Shaping a nanobody against a fruit fly lectin domain

The surface this nanobody covers is a patch of short strands carrying aromatic and aliphatic side chains, bordered by largely polar loops. It belongs to the ricin B-type lectin domain of putative inactive polypeptide N-acetylgalactosaminyltransferase 12 from Drosophila melanogaster. All structures and outcomes here come from computation rather than experiment.

The target is: ASGHVKTLEFPKKCLTINAKSQNLFLERCSTNNTLQNWTLTYVKDLRVAGNICAEVRPNLRLGYSFCHSLGGRQSWHYDSVSNQLMSNTKCLEFTDELNIFLAICDAANGKQRWILD

The starting nanobody is: EVQLVESGGGLVQPGGSLRLSCAASGFTGYIVAMIGWVRRAPGKGEELVARLYIYDGSTSYADSVKGRFTISADISKNTAYLQMNSLRVEDTAVYYCARVVIKLNGRIIAKTYWGQGTLVTVSS

Structure prediction before any mutation:
Amino acid sequence: ASGHVKTLEFPKKCLTINAKSQNLFLERCSTNNTLQNWTLTYVKDLRVAGNICAEVRPNLRLGYSFCHSLGGRQSWHYDSVSNQLMSNTKCLEFTDELNIFLAICDAANGKQRWILD
Amino acid sequence: EVQLVESGGGLVQPGGSLRLSCAASGFTGYIVAMIGWVRRAPGKGEELVARLYIYDGSTSYADSVKGRFTISADISKNTAYLQMNSLRVEDTAVYYCARVVIKLNGRIIAKTYWGQGTLVTVSS
């Protein structure tokens, strides 16, 4: 599916490319902003604008890069039951509106719950 | 209108060096977020070789080229470079430069542009 990646807790906050950083951040959702229009593809990458992929950095911060379709730090799985978005056994977590990182998965942690719509 | 043109490829012996250039034109009014070099070798998929985040200058490299290749950009010449040292036969590939840009024209639109590619052949 193609669309926004929103926090469940704050559904007006959308995963967004930050052109002035190598990191992704959460920003107010807008239908006129293609930096927020993500697709989880058949090769398991999370992709925007055709060729920009969400990528887990070595320090577990969430960034973006050119898509390479080779898995690894660009490999994602969404569990629709727990609402968790997972890469390499870790879950995407939000600690504030500007910081997104990968953490040990904990289904009870509301900051690990995301909507893909 | 927008154009990326690679140059500097060719035939070189193992251990040699080449510098690839990527001249850009037509990007007036675009915010350039990231520049990269991608290569495609015969029988293999695409490999992201190097990337440069324009705003903060940070770089990263594929493990296969770390320590041998350097990405850079000359903003005044609107040109990106890939310095390739200590070349190996397995570096033989077509090398493509790419730009991720953002255009603000009533909407916020992100897009990736690609050059035509330049062939690098490493052979004795």
């Amino acid at each position: 599916a193609s669309g926004h990646v929103k926090t469940l807790e704050f559904p007006k906050k959308c995963l967004t490319i930050n052109a002035k950083s190598q990191n992704l951040f959460l920003e107010r959702c807008s239908t006129n902003n293609t930096l927020q229009n993500w697709t989880l593809t058949y090769v398991k990458d999370l992709r925007v604008a055709g060729n920009i992929c969400a990528e887990v950095r070595p320090n577990l911060r969430l960034g973006y890069s050119f898509c390479h379709s080779l898995g690894g730090r660009q490999s994602w799985h969404y569990d629709s039951v727990s609402n968790q978005l997972m890469s390499n056994t870790k879950c995407l977590e939000f600690t504030d509106e500007l910081n997104i990182f990968l953490a040990i998965c904990d289904a009870a942690n509301g900051k690990q719950r995301w909507i893909l719509d | 209108e927008v154009q990326l043109v690679e140059s500097g490829g060719g035939l070189v012996q193992p251990g040699g060096s080449l510098r690839l250039s990527c001249a850009a034109s037509g990007f007036t009014g675009y915010i350039v977020a990231m520049i990269g070099w991608v290569r495609r070798a015969p029988g293999k998929g695409e490999e992201l070789v190097a990337r440069l985040y324009i705003y903060d200058g940070s770089t990263s490299y594929a493990d296969s080229v770390k320590g041998r290749f350097t990405i850079s950009a000359d903003i005044s010449k609107n040109t990106a470079y890939l310095q390739m040292n200590s070349l190996r036969v397995e570096d033989t590939a077509v090398y493509y430069c790419a730009r991720v840009v953002i255009k603000l024209n009533g909407r916020i639109i992100a897009k990736t542009y690609w050059g035509q590619g330049t062939l690098v052949t490493v052979s004795s």

Numbering runs sequentially along each chain, without an antibody scheme. At the start, the binder's Met34, Leu48, Ala98, Val100 and Thr112 gather around target Phe66, its Arg51 forms a salt bridge with target Glu55, and CDR3 runs alongside target Thr34 and Leu35. Each candidate is made from the best design so far, which I call the template.

Isoleucine in place of Val100, in CDR3, probably improves binding, going by the prediction. Valine rests against target Ile52 and Phe66, and isoleucine keeps both while reaching Tyr64. The extra carbon seems to fill this hydrophobic patch better, although some contacts shift elsewhere. The edit joins the template.

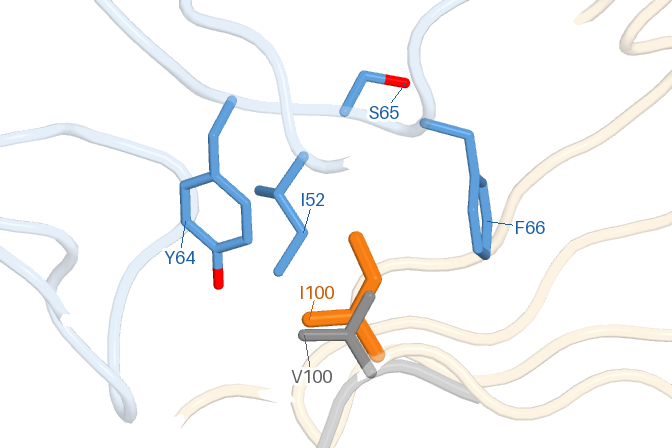
Isoleucine (new, orange) in place of Val100 (old, gray), with target Ile52, Tyr64, Ser65 and Phe66 in blue. In every panel, a dashed line is a polar contact in that particular model; the text follows the consensus of the predictions, so the two can differ.

Next come histidine in place of Ile109 and aspartate in place of Ala110, both in CDR3. I'd call this pair a heavy loser for predicted binding. Ile109 only grazes target Thr34 and Leu35, while the Ala110 backbone hydrogen-bonds to Thr34. The candidate has no reliable pose, so I can only suspect that a charge sits badly near target Leu35 and Ile52. The template stays.

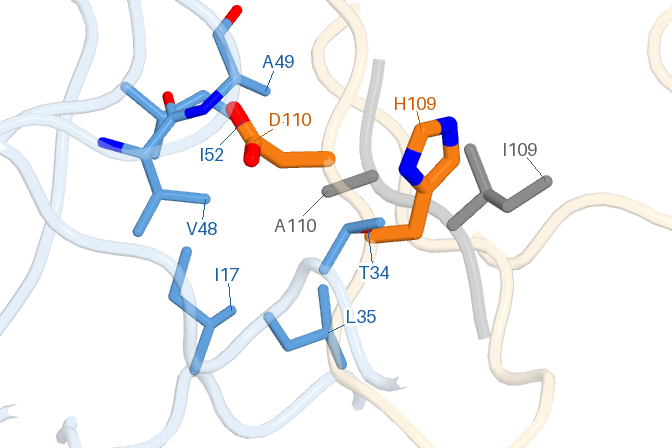
Histidine and aspartate in place of Ile109 and Ala110, overlaid on the template's pose near target Thr34, Leu35 and Ile52.

With phenylalanine in place of Met34 in CDR1 and asparagine in place of Tyr53 in CDR2, the binder is expected to bind much more tightly. Phenylalanine meets target Tyr64, Ser65 and Phe66 as methionine does, and a rigid ring plausibly suits those aromatic neighbours. Asparagine trades tyrosine's packing against target Gln22 and hydrogen bond to the Tyr64 backbone for a hydrogen bond to Gln22. Binder Tyr55 also gains contacts with target Ala19 and Ser21. Neither edit can be credited alone, and both carry forward.

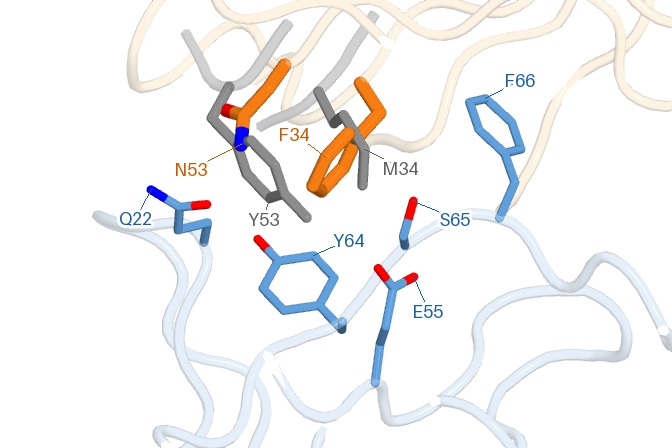
Phenylalanine and asparagine in place of Met34 and Tyr53, with target Gln22, Tyr64, Ser65 and Phe66.

In silico, the candidate with arginine in place of Tyr55 in CDR2 and isoleucine in place of Leu104 in CDR3 falls far below the template in affinity. Tyrosine lies along target Lys20 to Gln22, hydrogen-bonding to that loop's backbone and to Tyr64. Arginine offers just a hydrogen bond to the Lys20 backbone, and isoleucine loses leucine's contact with target Ala19. Either loss could matter, and neither edit is kept.

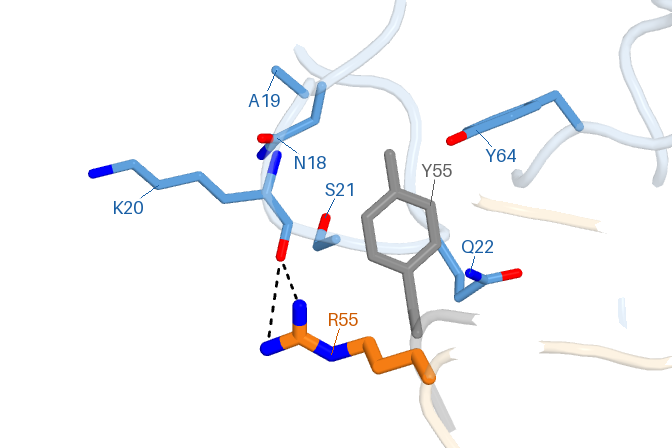
Arginine in place of Tyr55, with target Asn18 to Gln22 and Tyr64.

What threonine in place of Ile102 produces is much weaker predicted binding. This CDR3 residue touches target Ala19 either way, and threonine even adds a hydrogen bond to its backbone, so the contacts don't explain the drop. Perhaps the bond fails to repay the cost of stripping water from a hydroxyl. Ile102 stays.

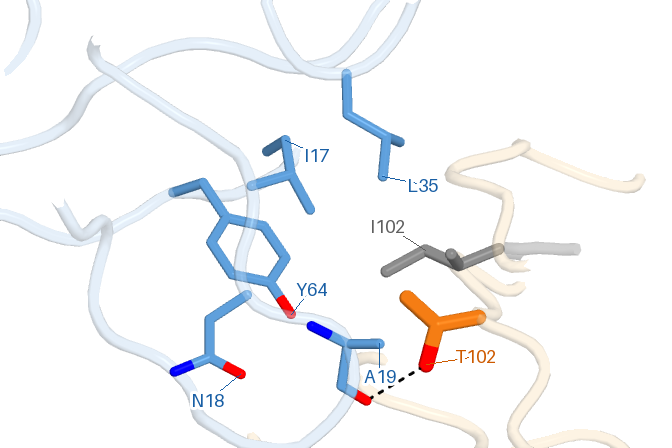
Threonine in place of Ile102, with target Ile17, Ala19, Leu35 and Tyr64.

The sequence containing lysine in place of Ala33 in CDR1 and asparagine in place of Ile109 in CDR3 is modelled to bind far more loosely. Ala33 sits against target Tyr64, whereas Ile109 is peripheral. No dependable pose emerges, but a long, charged lysine may not fit where a methyl group does. Both edits are dropped.

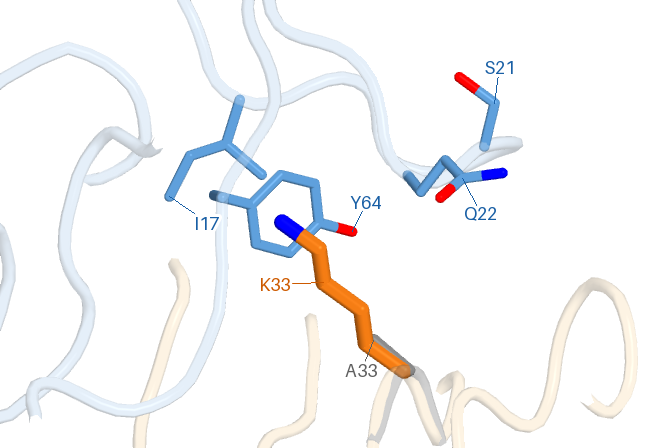
Lysine in place of Ala33, overlaid on the template's pose near target Ile17, Ser21, Gln22 and Tyr64.

Putting valine in place of Ile35 in CDR1 and arginine in place of Lys111 in CDR3 probably makes no real difference to predicted binding. Position 35 skims target Phe66 before and after, and arginine adds only a faint contact with target Ala49 to lysine's with Ile52. Conservative edits at the margin apparently change little, and the template is retained.

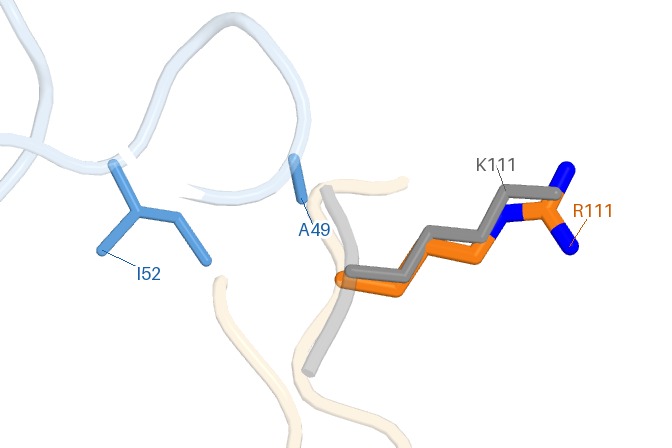
Arginine in place of Lys111, with target Ala49 and Ile52.

Now take leucine in place of both Ile100 and Lys111 in CDR3, which I'd call a big loser for computed binding. Ile100 nestles against target Ile52, Ser65 and Phe66, while Lys111 hardly reaches Ile52. The candidate cannot be placed with confidence. Leucine's different branching might spoil the fit at 100, though the lost charge at 111 could also contribute. Neither edit survives.

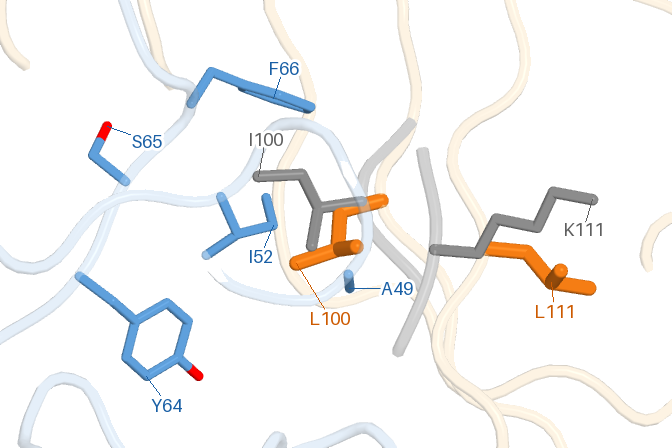
Leucine in place of Ile100 and Lys111, with target Ala49, Ile52 and Tyr64 to Phe66.

With asparagine in place of Ile108 and threonine in place of Ile109, in CDR3, the binder is expected to bind more tightly. Position 108 keeps its backbone hydrogen bond to target Thr34 and its contact with Leu35, and adds a backbone-to-backbone bond with Thr34. Position 109 remains marginal, and binder Asn53 loses its bond to target Gln22. Polar side chains may help this stretch settle beside the target's loop. Both edits enter the template.

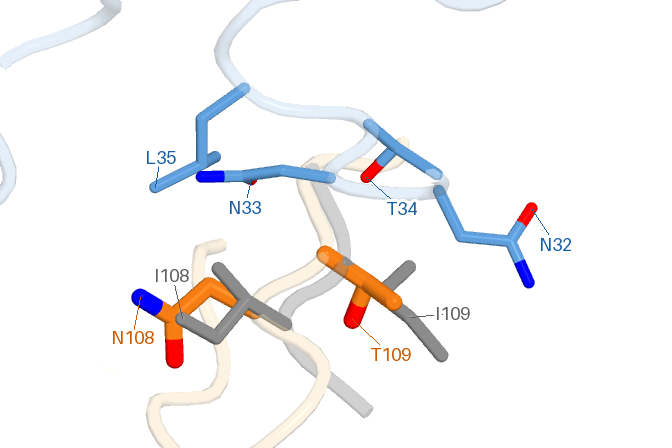
Asparagine and threonine in place of Ile108 and Ile109, with target Asn32 to Leu35.

In silico, valine in place of both Ala110 and Thr112 in CDR3 raises affinity over the template. Where alanine only brushes the surface, Val110 packs against target Ile17, Thr34, Leu35 and Ile52, with a backbone hydrogen bond to Thr34. Position 112 moves its contact from target Phe66 to Ile52. Elsewhere, binder Ile31 reaches target Ala19 and binder Asn53 regains target Gln22. I infer that the pair fills spare hydrophobic space, and both are kept.

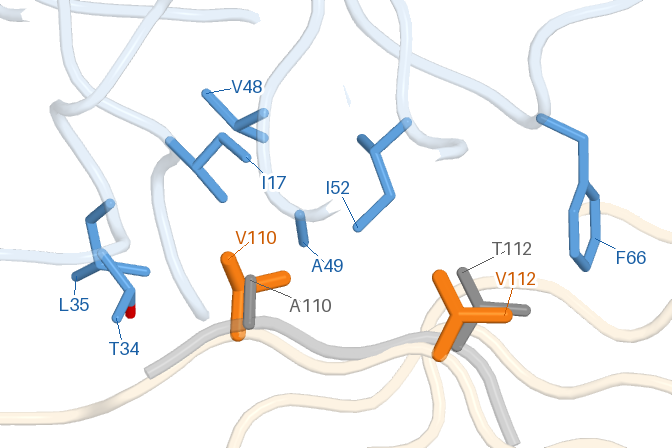
Valine in place of Ala110 and Thr112, with target Ile17, Thr34, Leu35, Ile52 and Phe66.

What glutamine in place of Val110 and phenylalanine in place of Val112 produce is far weaker modelled binding. Both valines lean on target Ile52, and their replacements yield no trustworthy pose. Added bulk, or a polar amide among hydrophobic side chains, could be responsible. The valines remain.

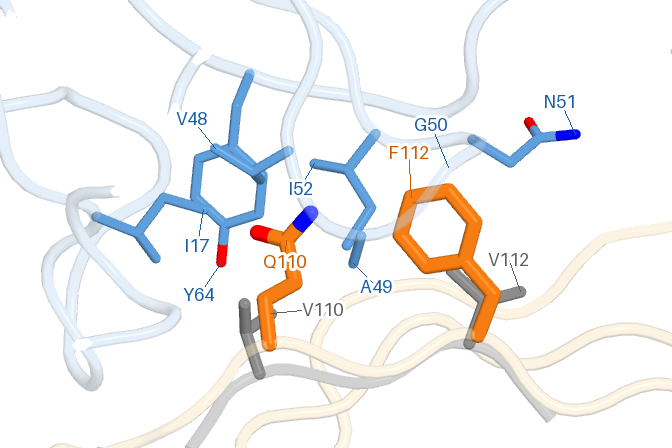
Glutamine and phenylalanine in place of Val110 and Val112, overlaid on the template's pose near target Ile17 and Val48 to Ile52.

The sequence containing glutamate in place of Ala98 and tryptophan in place of Val110, both in CDR3, is predicted to bind much more loosely. Ala98 abuts target Phe66, and Val110 sits among target Ile17, Leu35 and Ile52. The new pose is too uncertain to read, but burying a charge and crowding in a large ring are both plausible problems. The template is unchanged.

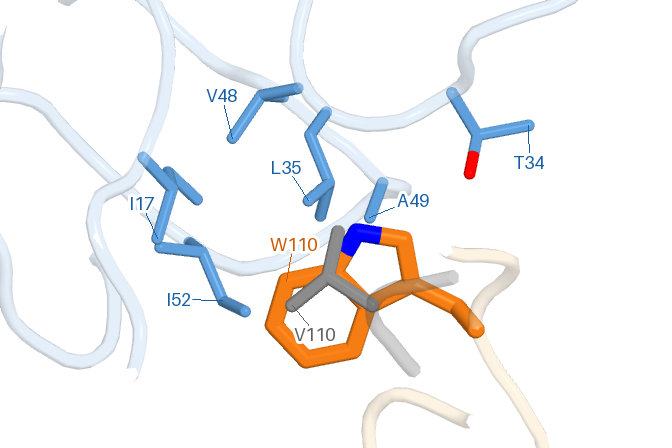
Tryptophan in place of Val110, with target Ile17, Thr34, Leu35 and Ile52.

Glycine in place of Tyr55 in CDR2, with alanine in place of Val110 in CDR3, probably impairs binding, according to the calculation. Glycine retains only a glancing contact with target Gln22, and alanine just skims the patch that valine fills. Binder Asn53 and Asp56 also lose their hydrogen bonds to target Gln22, though binder Ala33 and Phe34 now contact it. Lost packing seems the likely cost, and the edits are set aside.

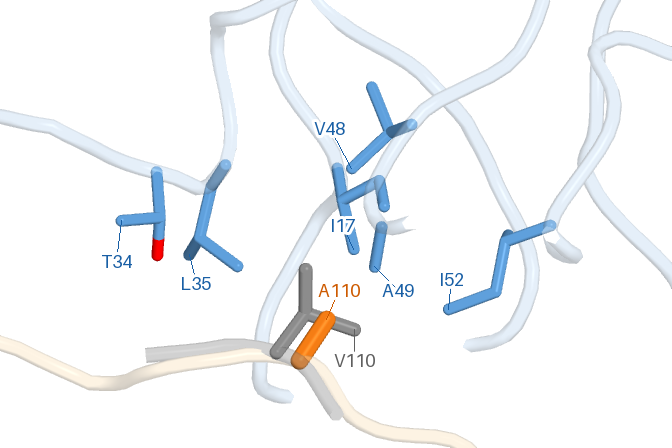
Alanine in place of Val110, with target Ile17, Thr34, Leu35 and Ile52.

As for leucine in place of both Tyr55 in CDR2 and Asn108 in CDR3, I'd call it a loser by a wide margin for predicted binding. Leu55 still touches target Ser21 and Gln22 but lacks tyrosine's hydrogen bonds and its reach to Lys20 and Tyr64. Leu108 firms up a by now faint contact with target Leu35, yet binder Val110 loses its hold on target Thr34. The new packing apparently cannot offset these losses, so the template stands.

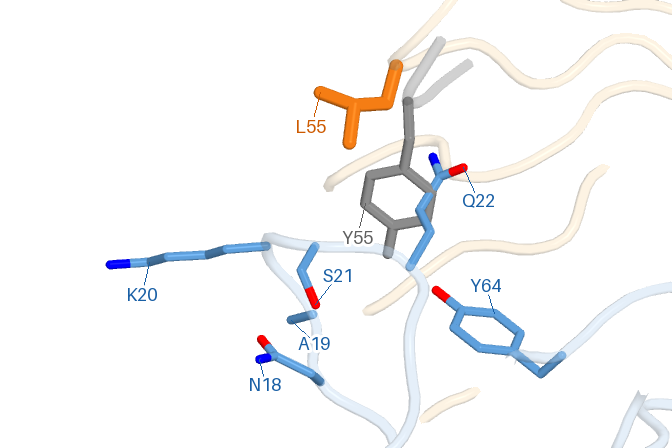
Leucine in place of Tyr55, with target Asn18 to Gln22 and Tyr64.

With methionine in place of Tyr55 and threonine in place of Val110, the binder is expected to bind far less tightly. There is no credible pose to inspect. Methionine lacks the ring and hydroxyl that tyrosine presents to the target's Asn18 to Gln22 loop, and threonine, though shaped like valine, would bring a hydroxyl near target Ile17 and Ile52. Either could hurt, and neither is adopted.

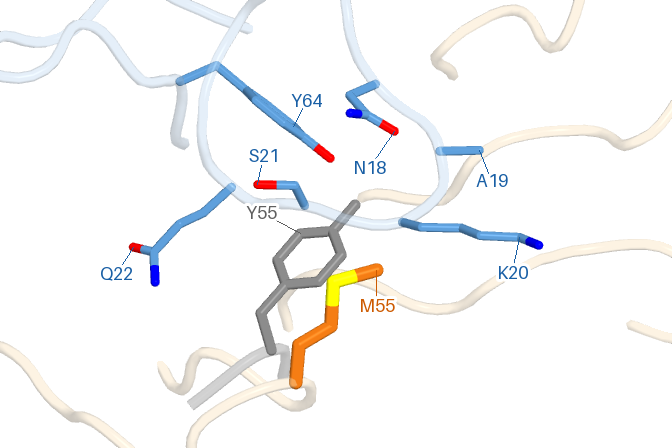
Methionine in place of Tyr55, overlaid on the template's pose near target Asn18 to Gln22 and Tyr64.

The best design overall carries Phe34, Asn53, Ile100, Asn108, Thr109, Val110 and Val112. It is predicted to bind far better than the start, with a confidently modelled interface.

Its sequence is: EVQLVESGGGLVQPGGSLRLSCAASGFTGYIVAFIGWVRRAPGKGEELVARLNIYDGSTSYADSVKGRFTISADISKNTAYLQMNSLRVEDTAVYYCARIVIKLNGRNTVKVYWGQGTLVTVSS

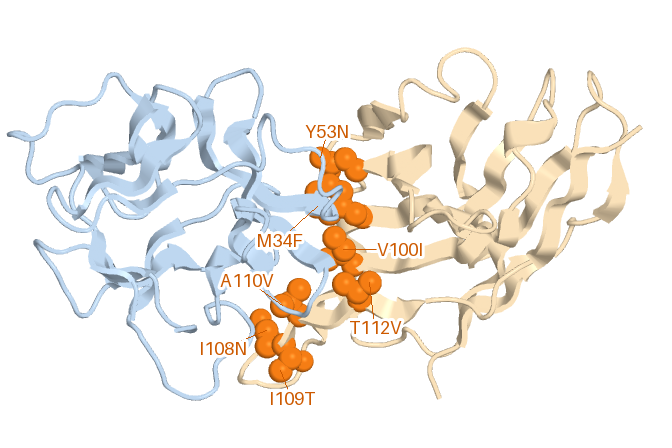
The whole final complex, with the target pale blue, the binder pale orange and side chains that differ from the start as orange spheres.

For this target, the predictions favor a closely fitted hydrophobic centre. Binder Phe34 and Ile100 together cover target Ile52 and Tyr64 to Phe66, while compact valines at 110 and 112 extend the cover from target Ile52 toward Ile17 and Leu35. Isoleucine is preferred to threonine at 102, beside target Ala19. Only the edits at 100 and 102 are seen in isolation, so the other preferences are inferred from pairs.

Around that centre, the favored designs keep binder Tyr55 for both packing and hydrogen bonds, Asn53 and Asp56 near target Gln22, Arg51 paired with target Glu55, and polar residues together at 108 and 109. The predictions argue against replacing Tyr55, putting long charged side chains in place of Ala33 or Ala98, enlarging Val112, or making Val110 smaller, bulkier or more polar.